Researcher: The target is pyridoxal kinase, with this sequence: MAILSIQSHVTYGYVGNTAATFPLQRLGYDVWAVNTVEFSNHTGYRSWRGIVLNPDLVGELILGLEEREVLHNCEAVLSGYMGDPEVGHAIIETVKKIRNIVPGLLYCCDPVMGDVGRGFYVRPGIPEIFKNEVIPLADIVTPNQFELEALTGISADTIDKTRKAIDAVHAMGPRIVLVTSYRGSDTPEGHLSMLVSDGSGLYRITTRELILDENTAGSGDLTTALFLARYLETRHAGHALEKAAASIFGIMEATSRAKSKELYIVKAQDEIVSPGRSFTAEKL

The starting minibinder is: VRRRRLSEDVIEFQFRAANHLLAEAYMIRYVREVSREAGGAPVLFHLQQDDGDDPNAYTLRLRIVR

Predicted structure:
């Protein structure tokens, strides 16, 4: 009944563990949050303060959980942004350790590397660690369109090419591939799609694109967390996408309406459990 | 990048990055470098986008915790 979440942390705002923890708890999961940094706020502000935690802390905290004999209660590991290759290696070691105890453990990896229109925003070497070391270990991977192209070297500007890119990711190891944002030749103006594949089916939800402040962060972190929770619940990629997309859209819509620089996660929390909108996934 | 020591425990970097996300990535590297040089000591940071005309200019101050 627990999710181990190894991500960044901010005191003010919603990114990383700060974006993921409450929604997962609201859906009934215990969250074992392991923070990789302690920042005052996310990078969309003009300044921030904090400390970058030693990557060895990840392993030390897991040893502490092992001493409490609780690791058998872990259903999934969730990871996102890796500012440091050593954090990536600590996550890999952690996943392998817990899998020895829980063979059915799911590892959900958000391979945060960049975005369409911005390019890469991680250190050189991080994309290779994802591609060569992390992704082969993951059960669920949640790239955006840019990251899907970066992992595969395959353009994702049409649905046919995107299907090929998704198949290439499946060949790397993951059983579930969620493309968190997709805009291709078949995407209606003013809209964005999410795509998920379980290897045998490909499912699509298309929604209108919501306008947020350009420095609003954490929507990817929220998306990955909600999809993981709904996949653990339903064990069906298409149904998980429908439920996650509804909650994500509801929170994003509330954020946009409020003109907030931070995701309205707490204030719109009813959208996590009982979203006001529903979406039906199209099987392609 | 320009690196200078402001005091025994404080080091400053001035650098450019294409955006604030990449500035964070560079900051993490500089924190690791300074921490390693200081025997693994914790390092507090303050990263600021400079106020001038250049939106890509950043000042990072690191304080070694003893």
């Amino acid at each position: 009944m627990a999710i181990l979440s190894i991500q960044s942390h901010v005191t003010y705002g919603y990114v990383g563990n700060t974006a993921a923890t409450f929604p997962l708890q609201r859906l009934g999961y215990d969250v074992w949050a392991v923070n990789t940094v302690e920042f005052s706020n996310h990078t969309g502000y003009r300044s921030w303060r904090g400390i970058v935690l030693n990557p060895d802390l990840v392993g030390e905290l897991i040893l502490g959980l092992e001493e409490r004999e609780v690791l058998h209660n872990c259903e999934a590991v969730l990871s996102g942004y890796m500012g440091d290759p050593e954090v990536g290696h600590a996550i890999i070691e952690t996943v392998k350790k817990i899998r020895n105890i829980v063979p059915g453990l799911l590892y959900c990896c958000d391979p945060v590397m960049g975005d369409v229109g911005r390019g890469f925003y991680v250190r050189p070497g991080i994309p290779e660690i994802f591609k060569n070391e992390v992704i082969p270990l993951a059960d669920i991977v949640t790239p955006n369109q840019f990251e899907l192209e970066a992992l595969t070297g395959i353009s994702a500007d049409t649905i046919d090419k995107t299907r090929k890119a998704i198949d290439a990711v499946h060949a790397m190891g993951p059983r579930i591939v969620l493309v968190t944002s997709y805009r291709g030749s078949d995407t209606p103006e003013g809209h964005l799609s999410m795509l998920v594949s379980d290897g045998s089916g490909l499912y699509r939800i298309t929604t209108r694109e919501l306008i947020l402040d350009e420095n609003t962060a954490g929507s990817g972190d929220l998306t990955t967390a909600l999809f993981l929770a709904r996949y653990l619940e339903t064990r069906h990629a298409g149904h998980a996408l429908e439920k996650a997309a509804a909650s994500i859209f509801g929170i994003m819509e509330a954020t946009s309406r409020a003109k907030s620089k931070e995701l309205y996660i707490v204030k719109a929390q009813d959208e996590i459990v009982s979203p006001g909108r529903s979406f039906t996934a199209e099987k392609l | 990048v320009r690196r200078r020591r402001l005091s025994e425990d404080v080091i400053e970097f001035q650098f450019r990055a294409a955006n604030h996300l990449l500035a964070e990535a560079y900051m993490i590297r500089y924190v690791r470098e300074v921490s390693r040089e200081a025997g693994g000591a914790p390092v507090l940071f303050h990263l600021q986008q400079d106020d001038g005309d250049d939106p890509n200019a950043y000042t990072l101050r690191l304080r070694i915790v003893r």

All structures and binding outcomes discussed here are computed predictions, not laboratory measurements.

What does the binder edit V31L do?

Modeller: Predicted binding is weaker, so the starting design remains the baseline. Position 31 is on the binder's first helix, where valine and leucine both rest against target V52. The longer side chain finds no new partner, which may mean there is little room for extra bulk.

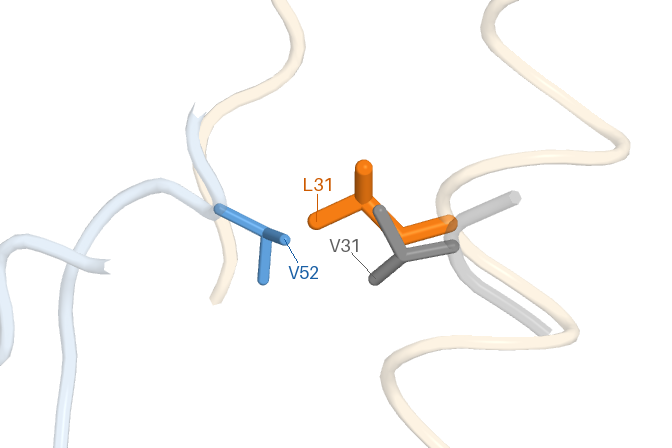
V31L is shown beside target V52, with the old side chain in gray, the new one in orange and the target in blue. Here and below, any dashes link polar atoms that lie close in one sampled model; the text counts only contacts that most of the models share.

Researcher: What about Y58W, on the binder's fourth strand?

Modeller: Predicted affinity increases, and this variant becomes the baseline. The tyrosine has no consistent contact with the target, whereas tryptophan reaches target W48. Its larger ring probably covers nonpolar surface that tyrosine leaves open. Meanwhile, binder H20 trades a hydrogen bond to target T43 for one to the backbone of target Y45.

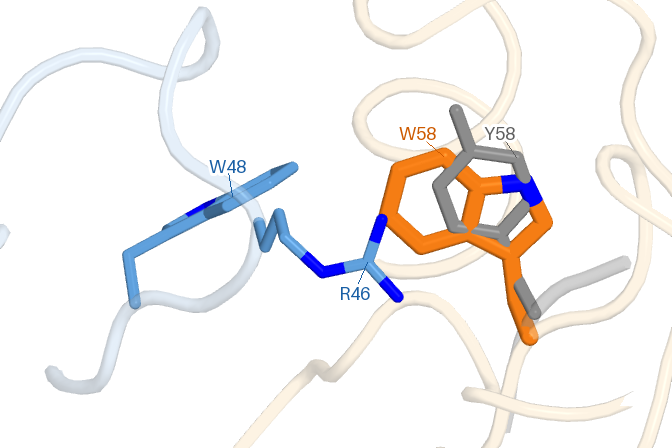
Y58W is shown with target R46 and W48.

Researcher: How do E24A and Q48R fare together?

Modeller: The variant ranks higher, and both edits are carried forward. On the first helix, E24 lies against target F39, T43 and Y81, while alanine touches target T43 and W48. Burying a carboxylate among aromatic rings without a countercharge is costly, so removing it may help. On the binder's third strand, position 48 contacts target S47 before and after. This variant alone cannot tell us which edit matters.

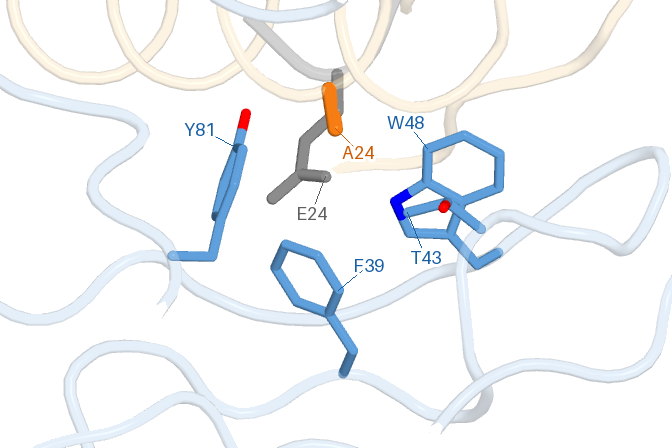
E24A is shown with target F39, T43, W48 and Y81.

Researcher: And Y26H combined with R48E?

Modeller: Predicted binding is about the same, so neither is kept. Helix position 26 makes no lasting target contact as either residue. Glutamate at binder position 48 lies against target S47 just as arginine does, suggesting that charge matters little there.

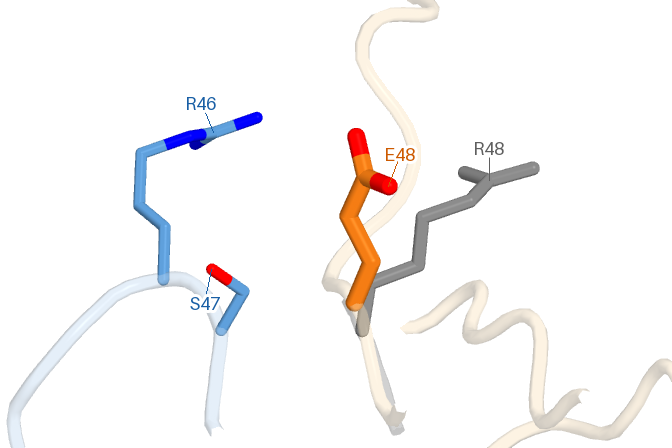
R48E is shown with target R46 and S47.

Researcher: What happens with R48Q alone, which restores the original residue?

Modeller: It ranks level with the baseline, and R48 stays. Glutamine keeps the contact with target S47. Because this variant retains A24 while undoing its companion edit, it points to E24A as the source of the earlier gain.

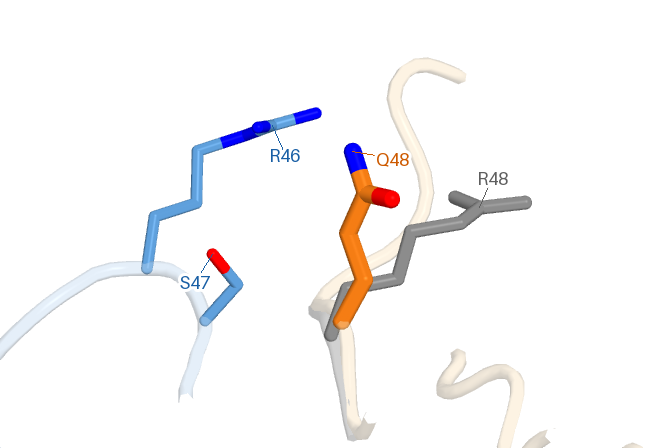
R48Q is shown with target R46 and S47.

Researcher: Back on the first helix, what does I28M do?

Modeller: Predicted affinity is essentially unchanged, and the baseline stands. Isoleucine sits against target V52 and G83. Methionine keeps both and also reaches target Y81, while binder L22 loses contact with target Y121. The gain and loss may offset each other, or both may be minor.

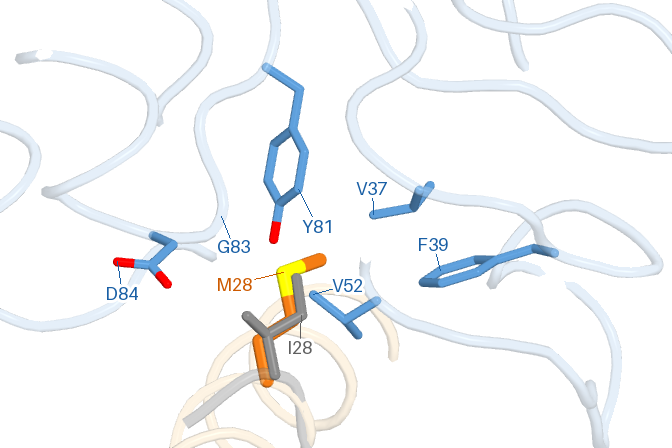
I28M is shown among target V37, F39, V52, Y81, G83 and D84.

Researcher: How does I28L compare?

Modeller: It also ties with the baseline, so I28 remains. Leucine likewise adds target Y81 to the V52 and G83 contacts, and this time binder R29 comes away from target R123. The patch seems to accept hydrophobic side chains of similar size, whatever their branching.

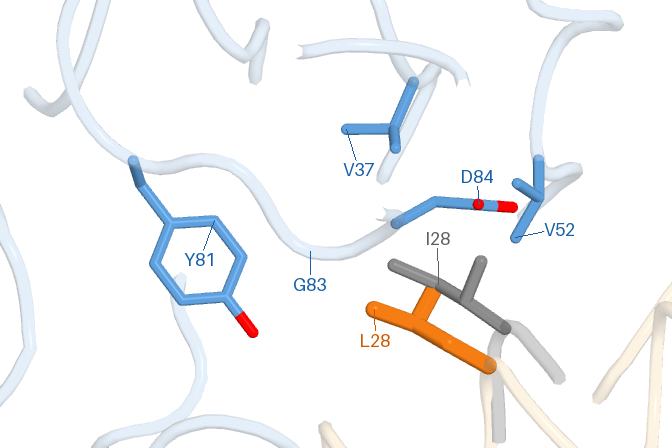
I28L is shown among target V37, V52, Y81, G83 and D84.

Researcher: What about R48L on the third strand?

Modeller: Predicted affinity decreases, and the edit is dropped. Leucine touches target R46 as well as S47, and binder R29 loses its contact with target R123. That loss also occurs with I28L at no cost, so the contacts don't explain the result. Since arginine, glutamine and glutamate are all tolerated, position 48 may prefer a polar side chain.

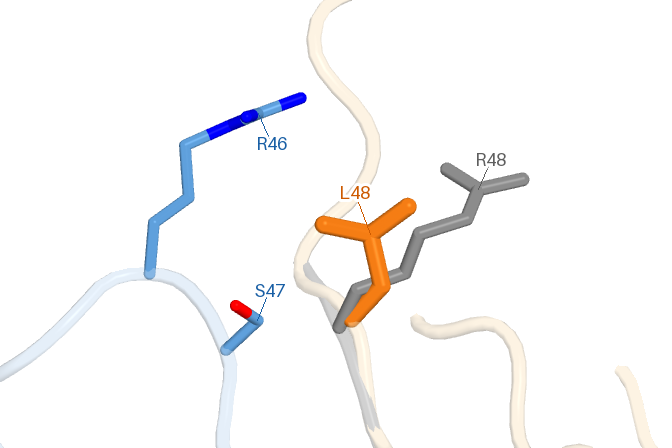
R48L is shown with target R46 and S47.

Researcher: How does V31A fare?

Modeller: The ranking holds steady, and V31 is retained. Alanine only grazes target V52, but binder R32 now leans on that residue. Taken with V31L, this suggests that the position tolerates a smaller side chain more readily than a larger one.

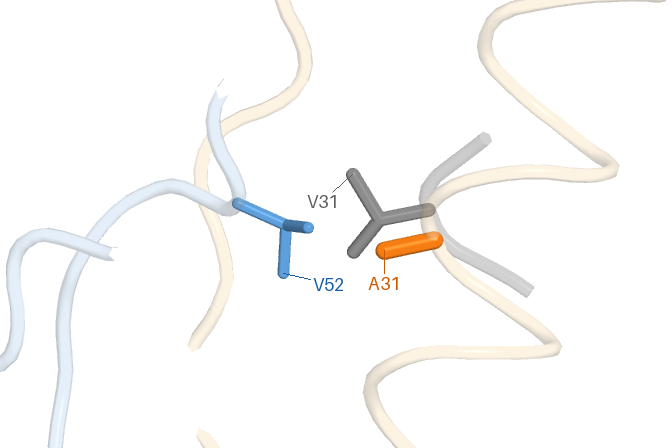
V31A is shown beside target V52.

Researcher: And R32K, next along the helix?

Modeller: There is no appreciable change in predicted binding, so arginine stays. R32 forms salt bridges with target D84 and E86 and rests against target P55 and D84. Lysine gives up the proline contact but keeps both salt bridges, so positive charge is plausibly what suits this acidic patch.

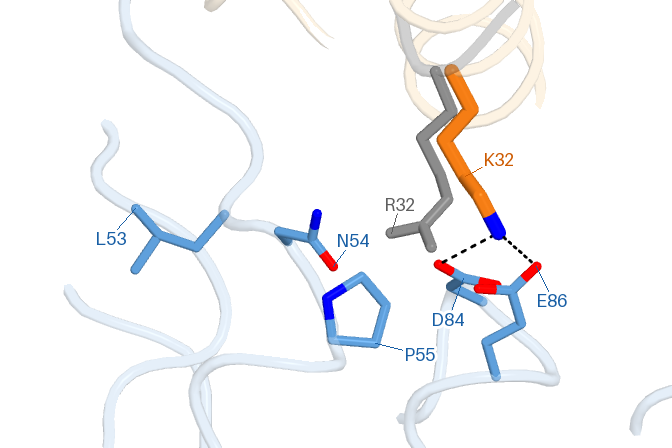
R32K is shown with target L53, N54, P55, D84 and E86.

Researcher: What does R29I do on the same helix?

Modeller: It ranks about the same and is not adopted. Both side chains lie against target R123. Removing a positive charge beside another arginine could ease repulsion, but no net benefit appears. Nearby, binder R32 gains a hydrogen bond to the backbone of target L53 and loses its salt bridge with target E86.

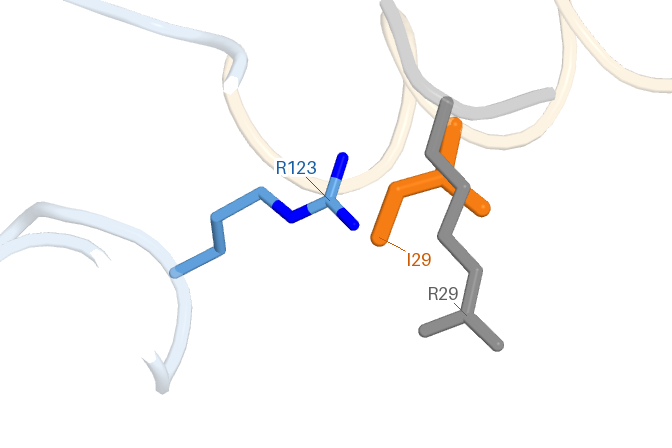
R29I is shown beside target R123.

Researcher: What about L47Y, on the third strand?

Modeller: Predicted binding is much weaker, and the baseline stands. Both residues pair with target W48 through a backbone hydrogen bond and also press against it. With tyrosine, binder M27 gains contact with that tryptophan, and binder H20 switches a hydrogen bond from the backbone of target Y45 to target T43. These shifts don't account for so large a drop, though the bulky ring may crowd the space around target W48.

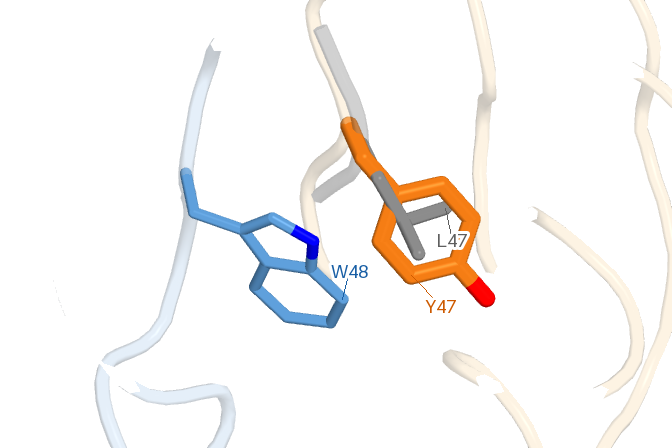
L47Y is shown beside target W48.

Researcher: How do Y26K and Q49E fare as a pair?

Modeller: Predicted affinity stays about where it is, so neither is carried forward. Binder position 26 still has no steady partner. On the third strand, E49 keeps the backbone pairing with target R46 but replaces glutamine's other hydrogen bonds to it with a salt bridge.

Elsewhere, binder D50 loses its backbone hydrogen bond to target R46, binder R32 its salt bridge with target E86, and binder R29 its contact with target R123. The new charge pair may simply balance those losses.

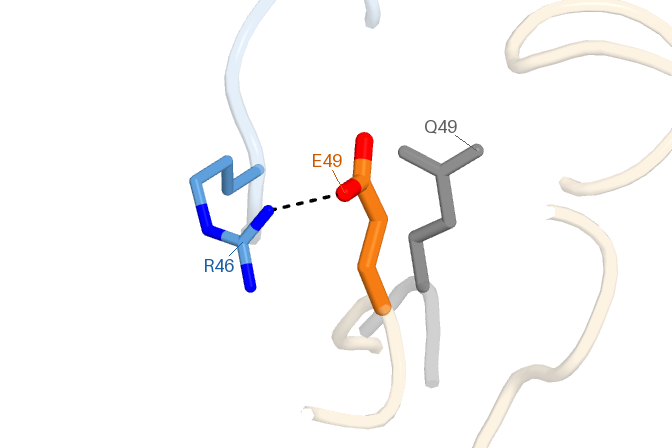
Q49E is shown beside target R46.

Researcher: What does L47V do?

Modeller: Predicted binding is stronger, making this variant the baseline. Valine keeps both the backbone pairing and the packing with target W48. Beta-branched residues favor strand conformations, so it may steady the strand that pairs with the target.

Binder H20 gains hydrogen bonds to target T43 and the G44 backbone, plus a contact with target R46, while losing its bond to the target Y45 backbone. Binder M27 and L44 part from target F39 and I51, respectively. The switch from Y45 to T43 also occurs with L47Y, so it is unlikely to explain the gain by itself.

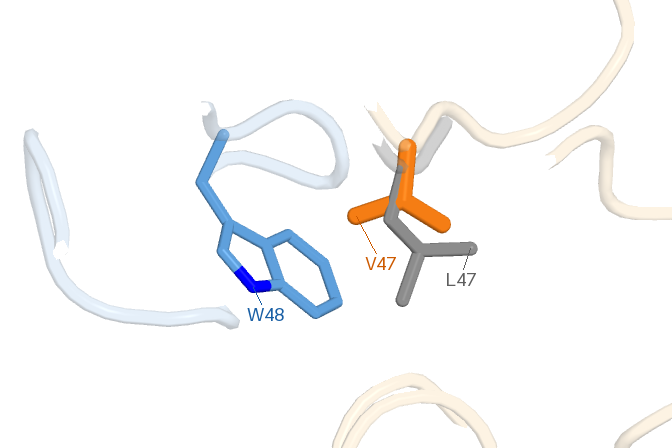
L47V is shown beside target W48.

Researcher: And V47I?

Modeller: The two rank alike, so valine stays. Isoleucine preserves the interactions with target W48 and adds a hydrogen bond from its backbone to target S47, while binder M27 regains target F39. Isoleucine has leucine's size but valine's beta branch, which suggests that branching matters more than smaller size in valine's advantage.

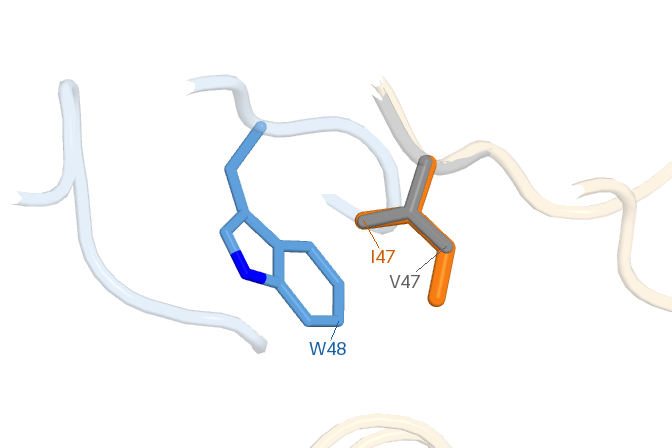
V47I is shown beside target W48.

Researcher: Which design is best overall?

Modeller: The one carrying E24A, L47V, Q48R and Y58W. It ranks far higher than the start, and its interface is predicted with confidence. Its sequence is: VRRRRLSEDVIEFQFRAANHLLAAAYMIRYVREVSREAGGAPVLFHVRQDDGDDPNAWTLRLRIVR

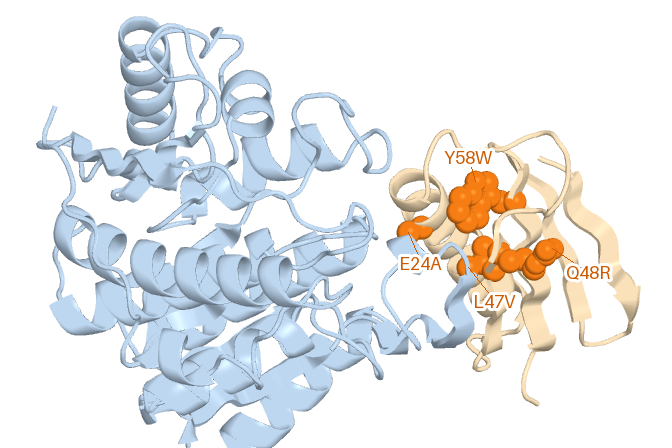
The final complex is shown with the target in pale blue, the binder in pale orange and the side chains that differ from the start as orange spheres.

Researcher: What does this target want from a binder?

Modeller: The predictions favor a strand that pairs with the target's backbone, joining binder F45, V47 and Q49 to target G50, W48 and R46, respectively. Target W48 is a focus of packing, surrounded by binder A24, M27, F45, V47 and W58. The gains in predicted affinity all come from this group: a small, uncharged residue at 24, a beta-branched one at 47 and tryptophan at 58.

Along the binder's helix, the predictions support a medium-sized hydrophobic residue at 28 and valine or alanine at 31, both facing target V52, with arginine or lysine at 32 facing target D84 and E86. Binder H20 hydrogen-bonds to target T43 and G44, and binder L21 and L22 cover target Y121, though these positions, like F45, are never varied.

The predictions disfavor glutamate at binder position 24, leucine at 31 or 48, and especially tyrosine at 47. Charge changes at 26, 29, 48 and 49 appear to make little difference, and an added contact alone does not reliably strengthen predicted binding.